Exploring substitutions in a minibinder against RecX

The target is regulatory protein RecX from the FCB group of bacteria.

Target sequence: MHNPKNIPLEEILNKMRKYCAFQERCVSDVKKKIDKFLVSKNDKIQIINSLTIERYIDEERFAISYCQGKFNTKKWGKQKITNELIKKKISRENIETAINSISKIDYIKSLNNLIDFKIKFIKDKDVFKRNGKLARFLLQRGYEFDIIWNQINKNKIKNE

Starting binder sequence: MPDDGLSPEERRRVMERFGKHFMRFMDELERDGGRGTRRELMNAFLAQFFRRNPDLDEAERAFARRILREFFQ

Predicted complex (target, then binder):
Amino acid sequence: MHNPKNIPLEEILNKMRKYCAFQERCVSDVKKKIDKFLVSKNDKIQIINSLTIERYIDEERFAISYCQGKFNTKKWGKQKITNELIKKKISRENIETAINSISKIDYIKSLNNLIDFKIKFIKDKDVFKRNGKLARFLLQRGYEFDIIWNQINKNKIKNE
Amino acid sequence: MPDDGLSPEERRRVMERFGKHFMRFMDELERDGGRGTRRELMNAFLAQFFRRNPDLDEAERAFARRILREFFQ
């Protein structure tokens, strides 16, 4: 027997505890999950507050975990990670903390690995078209143009 | 360090706009079959960039020209 409209608030809270325990969740993720139940605005606020007090939700912890995960597995640059965190309504302070958790050395290394990977597939010999295609690829992955420019210029000096 | 009179933050802002324009320009170039000499493409890039960013002052414009020159020399 299924009765989602009359589920007690404590049972919904327990379902949300399980949801948060499975994987790091931000407030916006949990709000979307709660919206599948018929709860008042006040009850939704109460559930979010309870989960936060109990440390099931921690927006800083979420932002850092998300950022590190996307950087390490998808090789996303900081701009793409930032934009995705903004879509998840993460605060500017927590986004900044998360982005700053990526070391400069690791960030440059990831960028150079992507350069080495992509340049093998660019057939153009003309420097404008070759470097342009390379830069666009890296920009699309969310790397900043200034750091891209610096790394491509270092390679140009090395090859000459 | 470049002697352009720009703060590091001002350079970052110009570079960000440059990157956004660059992505658009390269997408359009590939759709058009990659036509044009290097000089023609660089000139078109800058003309479009300045047209889209009319608020840039002379120091910022000079910086953008230097970035493009150094990137594609």

All structures and outcomes described here are computed by a model and, though plausible, have not been checked by experiment.

The first step combines R12L and I67V. Binder Arg12, in helix 1, grazes target Asp146, while Ile67, in helix 3, rests on target Trp149. The pair ranks about level with the start. Leu12 lies against target Asp146, and Val67 keeps the tryptophan contact and adds a backbone hydrogen bond to it. Binder Met26 loses its hold on target Arg136, which may offset these gains. Only improvements are carried forward, so the start remains the running best.

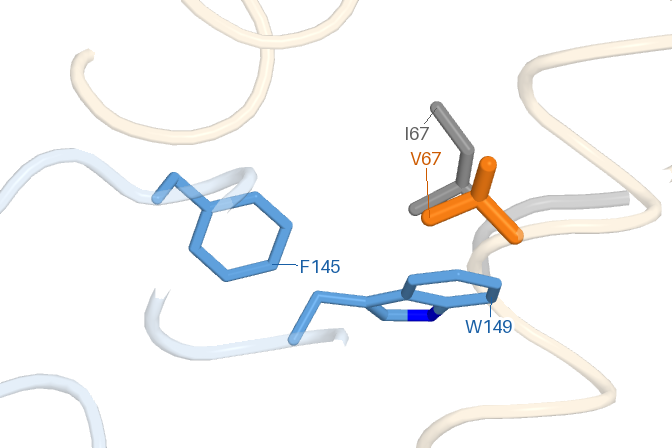
I67V beside target Phe145 and Trp149, with the old side chain in gray, the new one in orange and target residues in blue. Here and below, any dashes link polar atoms that lie close in one sampled model; the text goes by what most predictions agree on, which may be fewer bonds.

Next come M15R and F71V. Binder Met15 touches target Phe145, Asp146 and Trp149, and binder Phe71 sits among target Asn131, Ala135, Trp149 and Ile152, with a backbone hydrogen bond to Asn131. The design ranks worse. Arg15 forms a salt bridge with the aspartate but leaves both aromatic rings, and Val71 reaches only the tryptophan. The added charge pair probably cannot repay so much lost nonpolar contact.

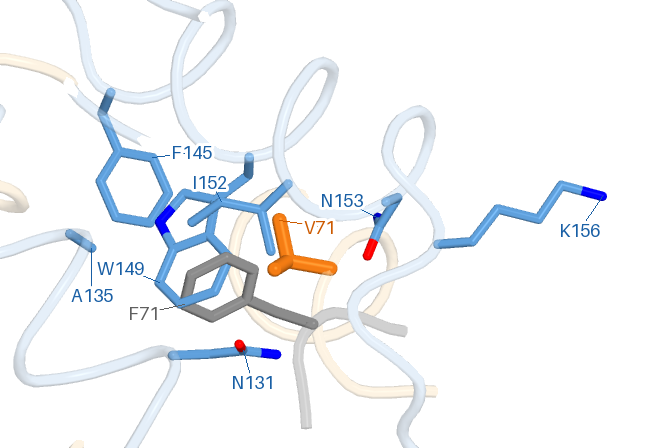
F71V amid target Asn131, Ala135, Trp149 and Ile152.

R38F and Q73E alter binder Arg38, a helix 2 residue salt-bridged to target Asp126, and the terminal Gln73, which brushes target Val127 and Lys156. Together they are predicted to diminish binding. Phe38 leans on target Phe128, and Glu73 hardly meets the lysine. The missing salt bridge may contribute, though the two effects cannot be separated.

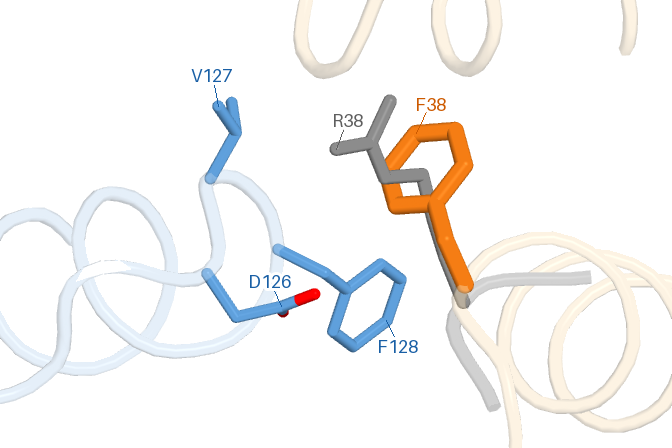
R38F near target Asp126, Val127 and Phe128.

F71M, on its own, replaces the binder ring lodged among target Asn131, Ala135, Trp149 and Ile152. The ranking is essentially unchanged. Met71 keeps the backbone hydrogen bond and touches target Phe145 and Trp149, suggesting that a flexible nonpolar chain can stand in for the ring.

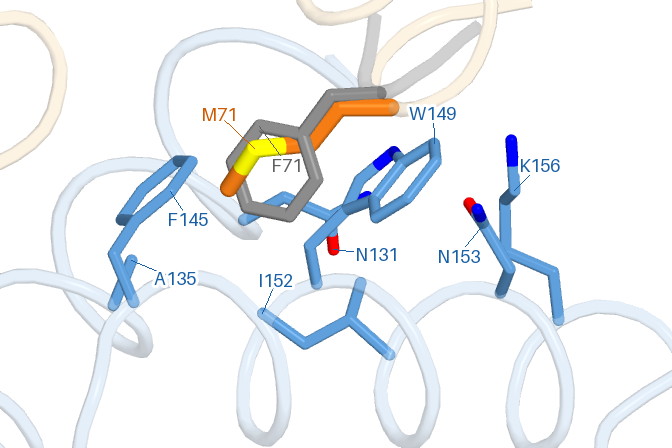
F71M with target Asn131, Ala135, Phe145, Trp149 and Ile152.

D27N removes the charge from binder Asp27, which forms a salt bridge from helix 1 to target Arg136. By the model, binding is about as likely as before. Asn27 only skims target Arg136 and Gln140. The bridge seems dispensable, perhaps because binder Glu30 pairs with the same arginine.

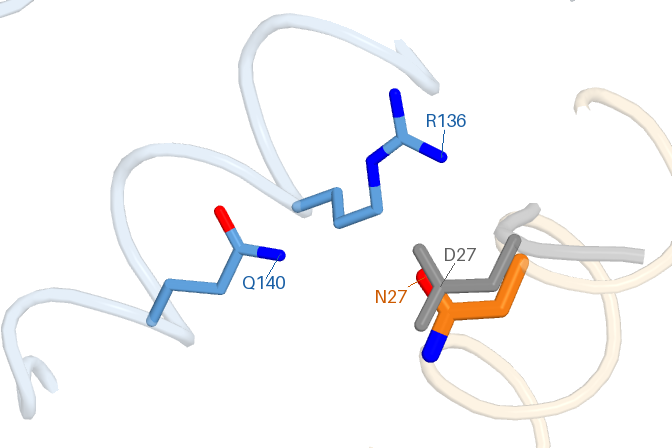
D27N facing target Arg136 and Gln140.

F18N puts a small polar side chain where binder Phe18, in helix 1, meets target Phe145. It comes out even with the running best. Asn18 still touches that ring, and binder Glu30 gains a salt bridge to target Lys133, so an aromatic residue does not appear essential here.

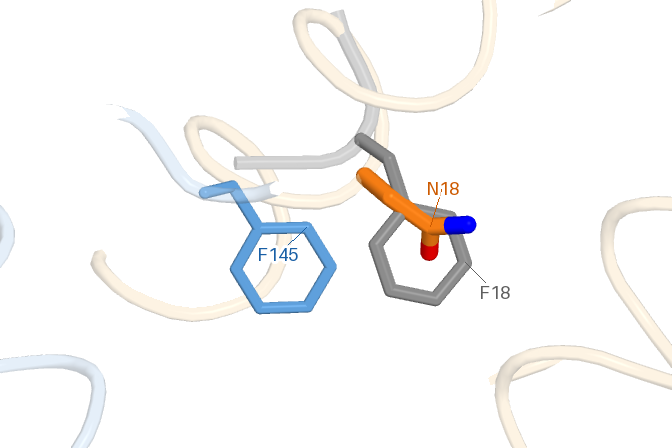
F18N next to target Phe145.

G19F adds a large ring at binder Gly19, which lies at the edge of contact with target Leu139 and Phe145. This design ranks lower. Phe19 does reach the leucine, but binder Met26 loses its backbone hydrogen bond to target Arg136. That bond also disappears in steps that rank level, so the contacts do not readily explain the result.

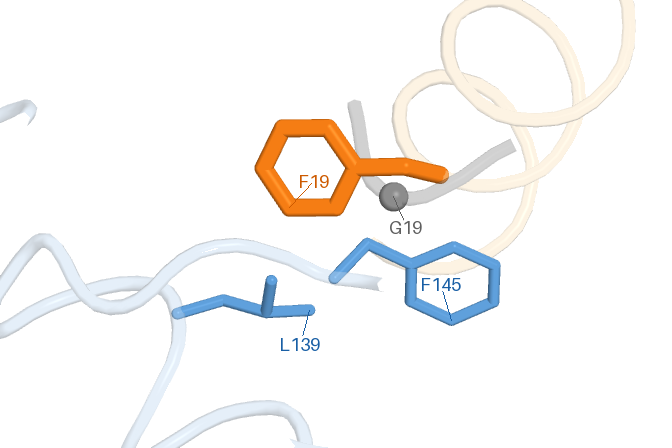
G19F alongside target Leu139 and Phe145.

M15F and M23V both fall in helix 1, where binder Met15 covers target Phe145, Asp146 and Trp149, and Met23 touches target Leu139 and Gln140. The pair is predicted to boost binding and becomes the running best. Phe15 keeps all three partners, while Val23 contacts target Arg136 and Leu139. Binder Phe22 also picks up target Leu139, and binder Ile67 picks up target Phe145. A rigid ring plausibly suits the two target aromatics, but either substitution could be responsible.

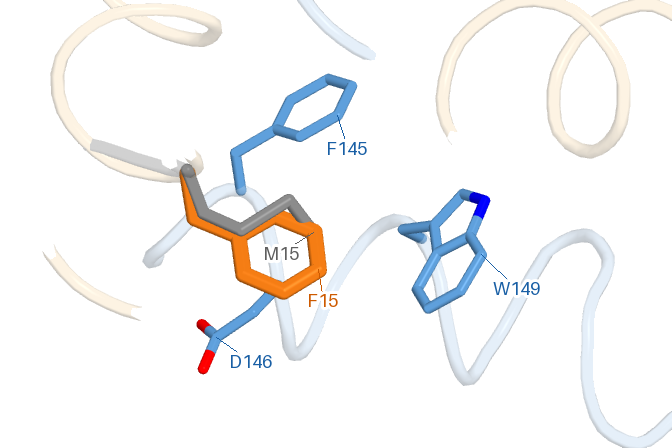
M15F against target Phe145, Asp146 and Trp149.

On this new background, E30N and F71W change binder Glu30, salt-bridged to target Arg136, and Phe71, which touches target Asn131, Ala135, Phe145, Trp149 and Ile152. The result comes out behind in the prediction. Trp71 retains every partner, whereas Asn30 loses the bridge and merely grazes target Lys133. The lost charge pair is a likely cause, although the bulkier ring may also cost something.

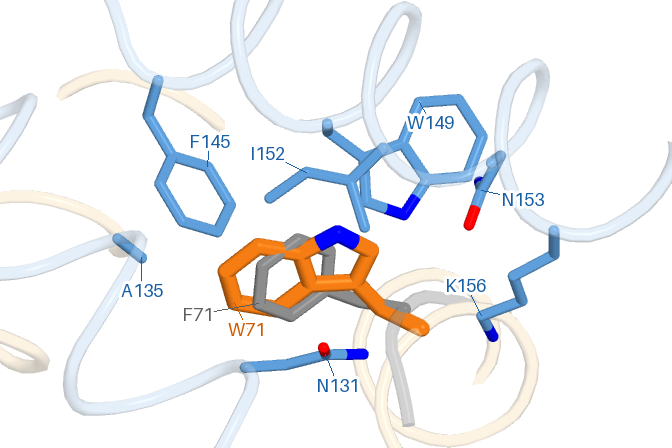
F71W surrounded by target Asn131, Ala135, Phe145, Trp149 and Ile152.

The next step returns to F71M, with binder Phe71 starting against those same five target residues. It ranks better, and Met71 joins the running best. The methionine touches target Phe145, Trp149 and Ile152 and keeps the backbone bond to target Asn131, while binder Phe22 trades target Leu139 for Phe128. Earlier, this substitution made no difference and lost the isoleucine contact. The changes at binder positions 15 and 23 may have altered its fit, which shows why a neutral substitution can be worth retesting.

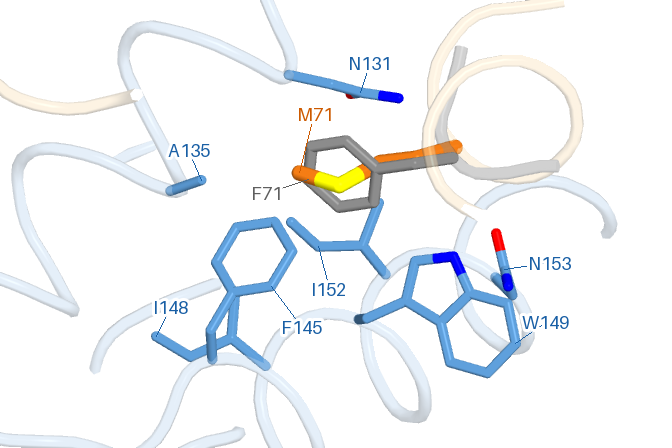
F71M among target Asn131, Phe145, Ile148, Trp149 and Ile152.

Q73N shortens the binder's terminal glutamine, which has only glancing contact with target Val127 and Lys156. The ranking holds steady, so Gln73 stays. Asn73 makes a backbone hydrogen bond to the lysine, but such a bond at a presumably mobile chain end may be worth little.

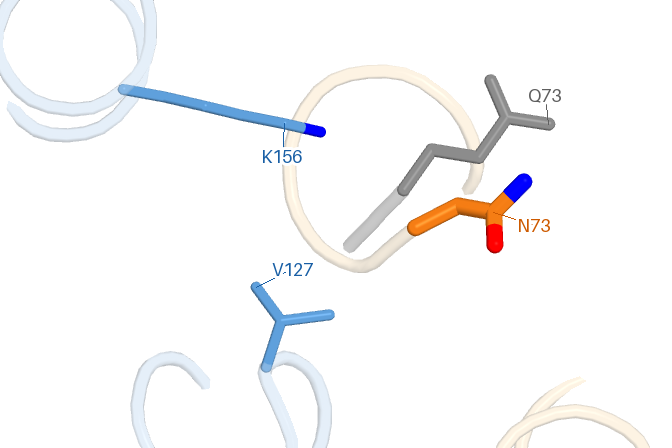
Q73N near target Val127 and Lys156.

L29N and R38M replace binder Leu29, which skims target Phe128 from helix 1, and Arg38, which now rests on target Val127. The design is far less likely to bind, by the model. Asn29 has no lasting target contact, Met38 moves to target Phe128, and binder Val23 and Met26 no longer press against target Arg136. Leu29 may help support the binder's helices, or the charge at position 38 may matter; this pair cannot distinguish the two.

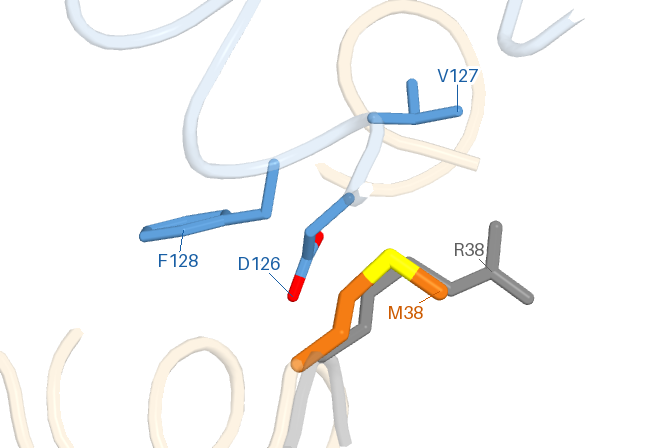
R38M with target Asp126, Val127 and Phe128.

In helix 3, I67H is paired with E70I. Binder Ile67 touches target Phe145 and makes a backbone hydrogen bond to Trp149, while binder Glu70 lies on that tryptophan and makes a backbone bond to target Lys156. The pair ranks far lower. Both new residues touch the tryptophan, but the two hydrogen bonds and the phenylalanine contact are gone, and binder Phe15 loses target Trp149. The more polar histidine may fit this aromatic patch poorly, and losing an acid near the lysine could add to the cost.

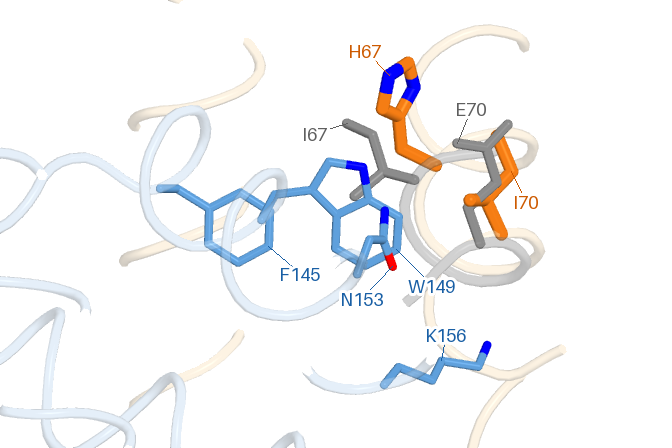
I67H and E70I beside target Phe145, Trp149, Asn153 and Lys156.

F18H and L68Y change binder Phe18, which contacts target Phe145, and Leu68, which just reaches target Phe128. They are predicted to diminish binding. His18 keeps its partner, Tyr68 only brushes the two target rings, and binder Ile67 loses target Phe145. Since position 18 tolerated asparagine earlier, crowding by the tyrosine is a reasonable but unproven explanation.

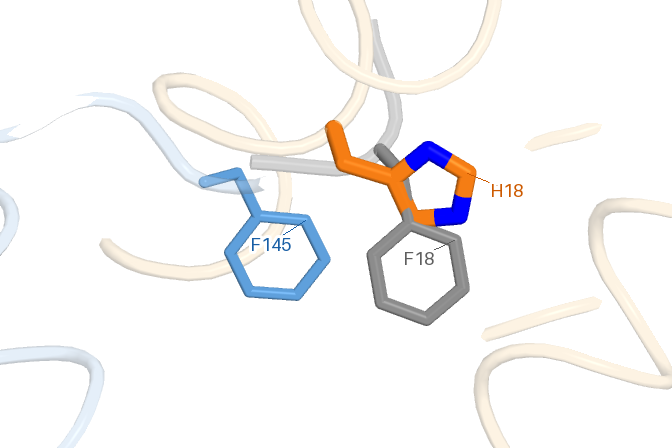
F18H facing target Phe145.

L41M and M71I follow. Binder Leu41, in helix 2, lies against target Phe128 and Lys129, and Met71 against target Phe145, Trp149 and Ile152. This design comes out far behind. Met41 keeps both partners, but Ile71 loses target Ile152, and binder Phe22 loses target Phe128. A side chain branched near the backbone may lack the reach needed at position 71, as the earlier valine also suggests, though neither was tested alone.

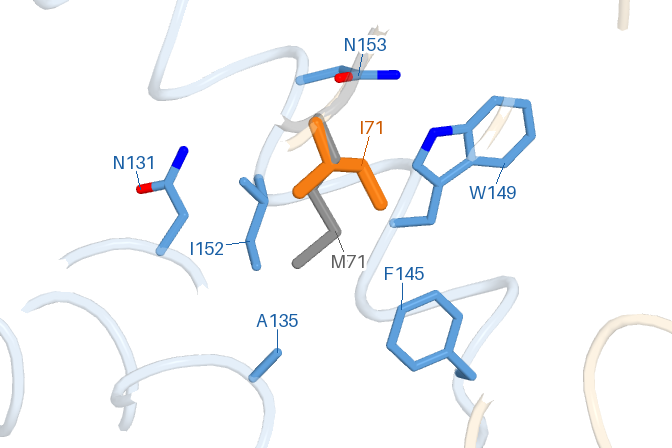
M71I amid target Asn131, Phe145, Trp149 and Ile152.

G34Q and Q73D affect two binder loop residues: Gly34, which has a backbone hydrogen bond to target Lys129, and Gln73, which grazes target Val127 and Lys156. Predicted binding is about the same. Gln34 gives up its bond, while Asp73 gains a backbone bond to target Lys156, so the changes may roughly cancel.

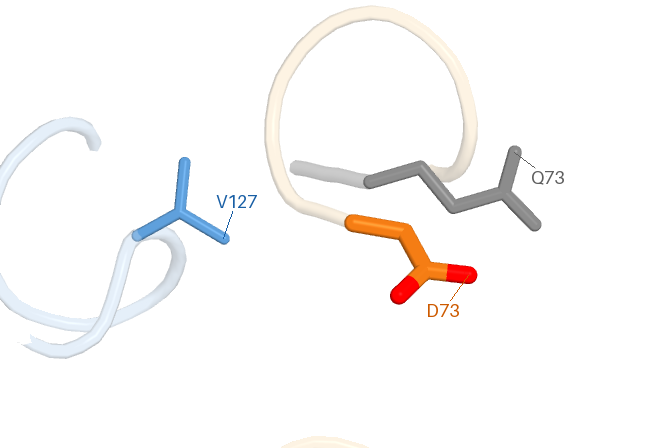
Q73D near target Val127.

E30S alone puts a short, neutral side chain in place of binder Glu30, the salt-bridge partner of target Arg136. It ranks far worse. Ser30 makes no stable contact with the target, and binder Met26 loses its backbone bond to the arginine. Together with the earlier E30N pair, this suggests that the glutamate's charge and reach matter much more than the charge of binder Asp27.

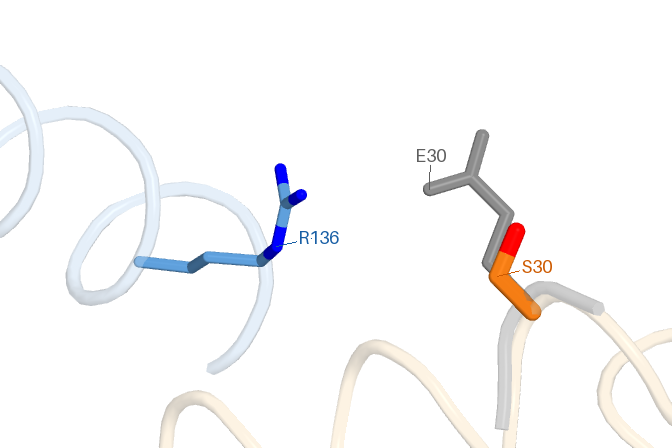
E30S opposite target Arg136.

H21D and F22L change neighbors in helix 1. Binder His21 has no persistent target contact, while Phe22 touches target Phe128, Gly132 and Ala135. The pair ranks higher, and both enter the running best. Asp21 also stays clear of the target, and Leu22 switches to target Phe145. Binder Phe45 now reaches target Phe128, and binder Met71 settles against target Asn131. The smaller leucine may let the helices seat better, although an indirect effect of Asp21 is also possible.

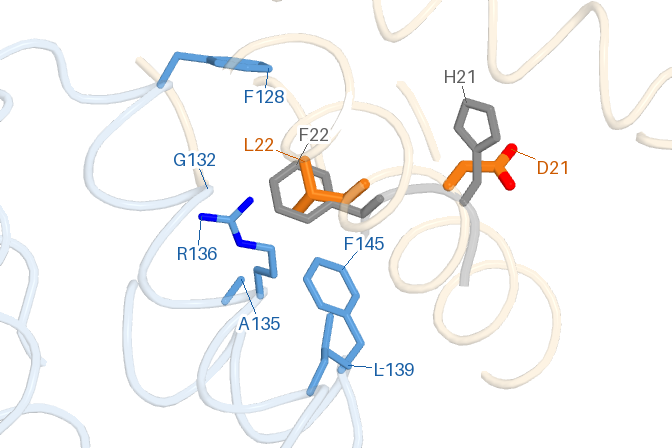
F22L and H21D with target Phe128, Gly132, Ala135 and Phe145.

M26F is combined with I67T. Binder Met26 spans target Phe128, Lys129, Gly132, Lys133 and Arg136, and Ile67 contacts target Phe145 and Trp149. The design ranks worse and is set aside. Both new residues keep those partners, but binder Leu22 loses target Phe145 and binder Phe45 loses target Phe128. A stiff ring at position 26 might displace its neighbors, or polar threonine might suit the aromatic patch less well.

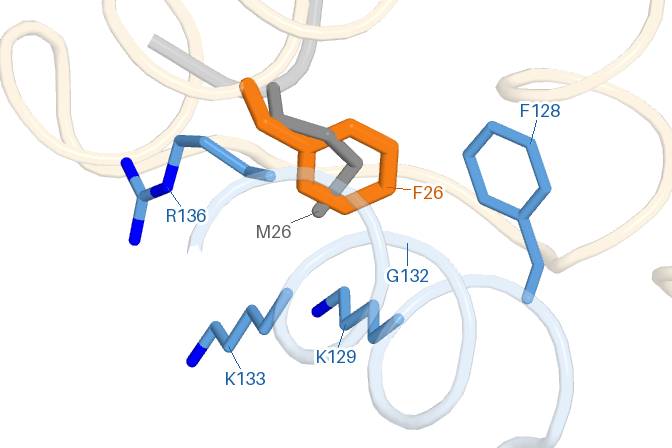
M26F against target Phe128, Lys129, Gly132, Lys133 and Arg136.

The best design overall carries M15F, H21D, F22L, M23V and F71M. It ranks far better than the start, and its interface is predicted with confidence.

Final binder sequence: MPDDGLSPEERRRVFERFGKDLVRFMDELERDGGRGTRRELMNAFLAQFFRRNPDLDEAERAFARRILREMFQ

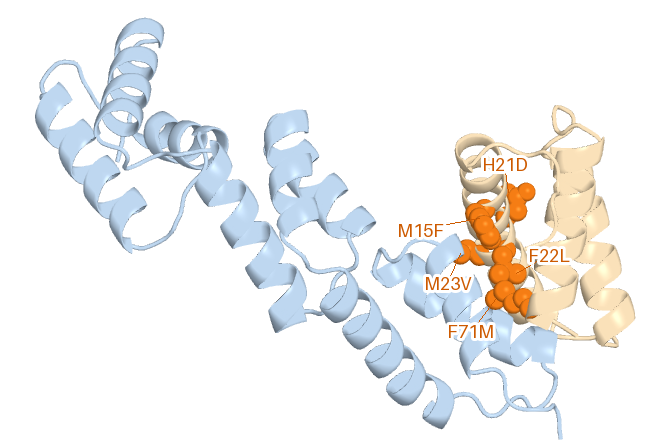
The final complex, with the target in pale blue, the binder in pale orange and side chains that differ from the start as orange spheres.

Against this target, the predictions favor nonpolar cover over two aromatic patches. Around target Phe145 and Trp149, it comes mainly from binder Phe15, Leu22, Ile67 and Met71, with Glu70 alongside. Around target Phe128, it comes from binder Phe25, Met26, Leu41, Met42, Phe45 and Phe72. Target Arg136 is met by binder Val23 and, above all, by a long acidic side chain at position 30. The preferences for binder Glu30 and, once Phe15 and Val23 are present, flexible Met71 are the best supported, because single substitutions isolate them.

The predictions disfavor a short neutral residue at binder position 30 and a large ring at 19. Paired substitutions also caution against valine or isoleucine at 71, polar residues at 29 or 67, and nonpolar replacements for Arg38. Binder positions 18, 27, 34 and 73 each accept at least one polar replacement with little predicted effect, and an extra hydrogen bond at the chain end brings no evident gain.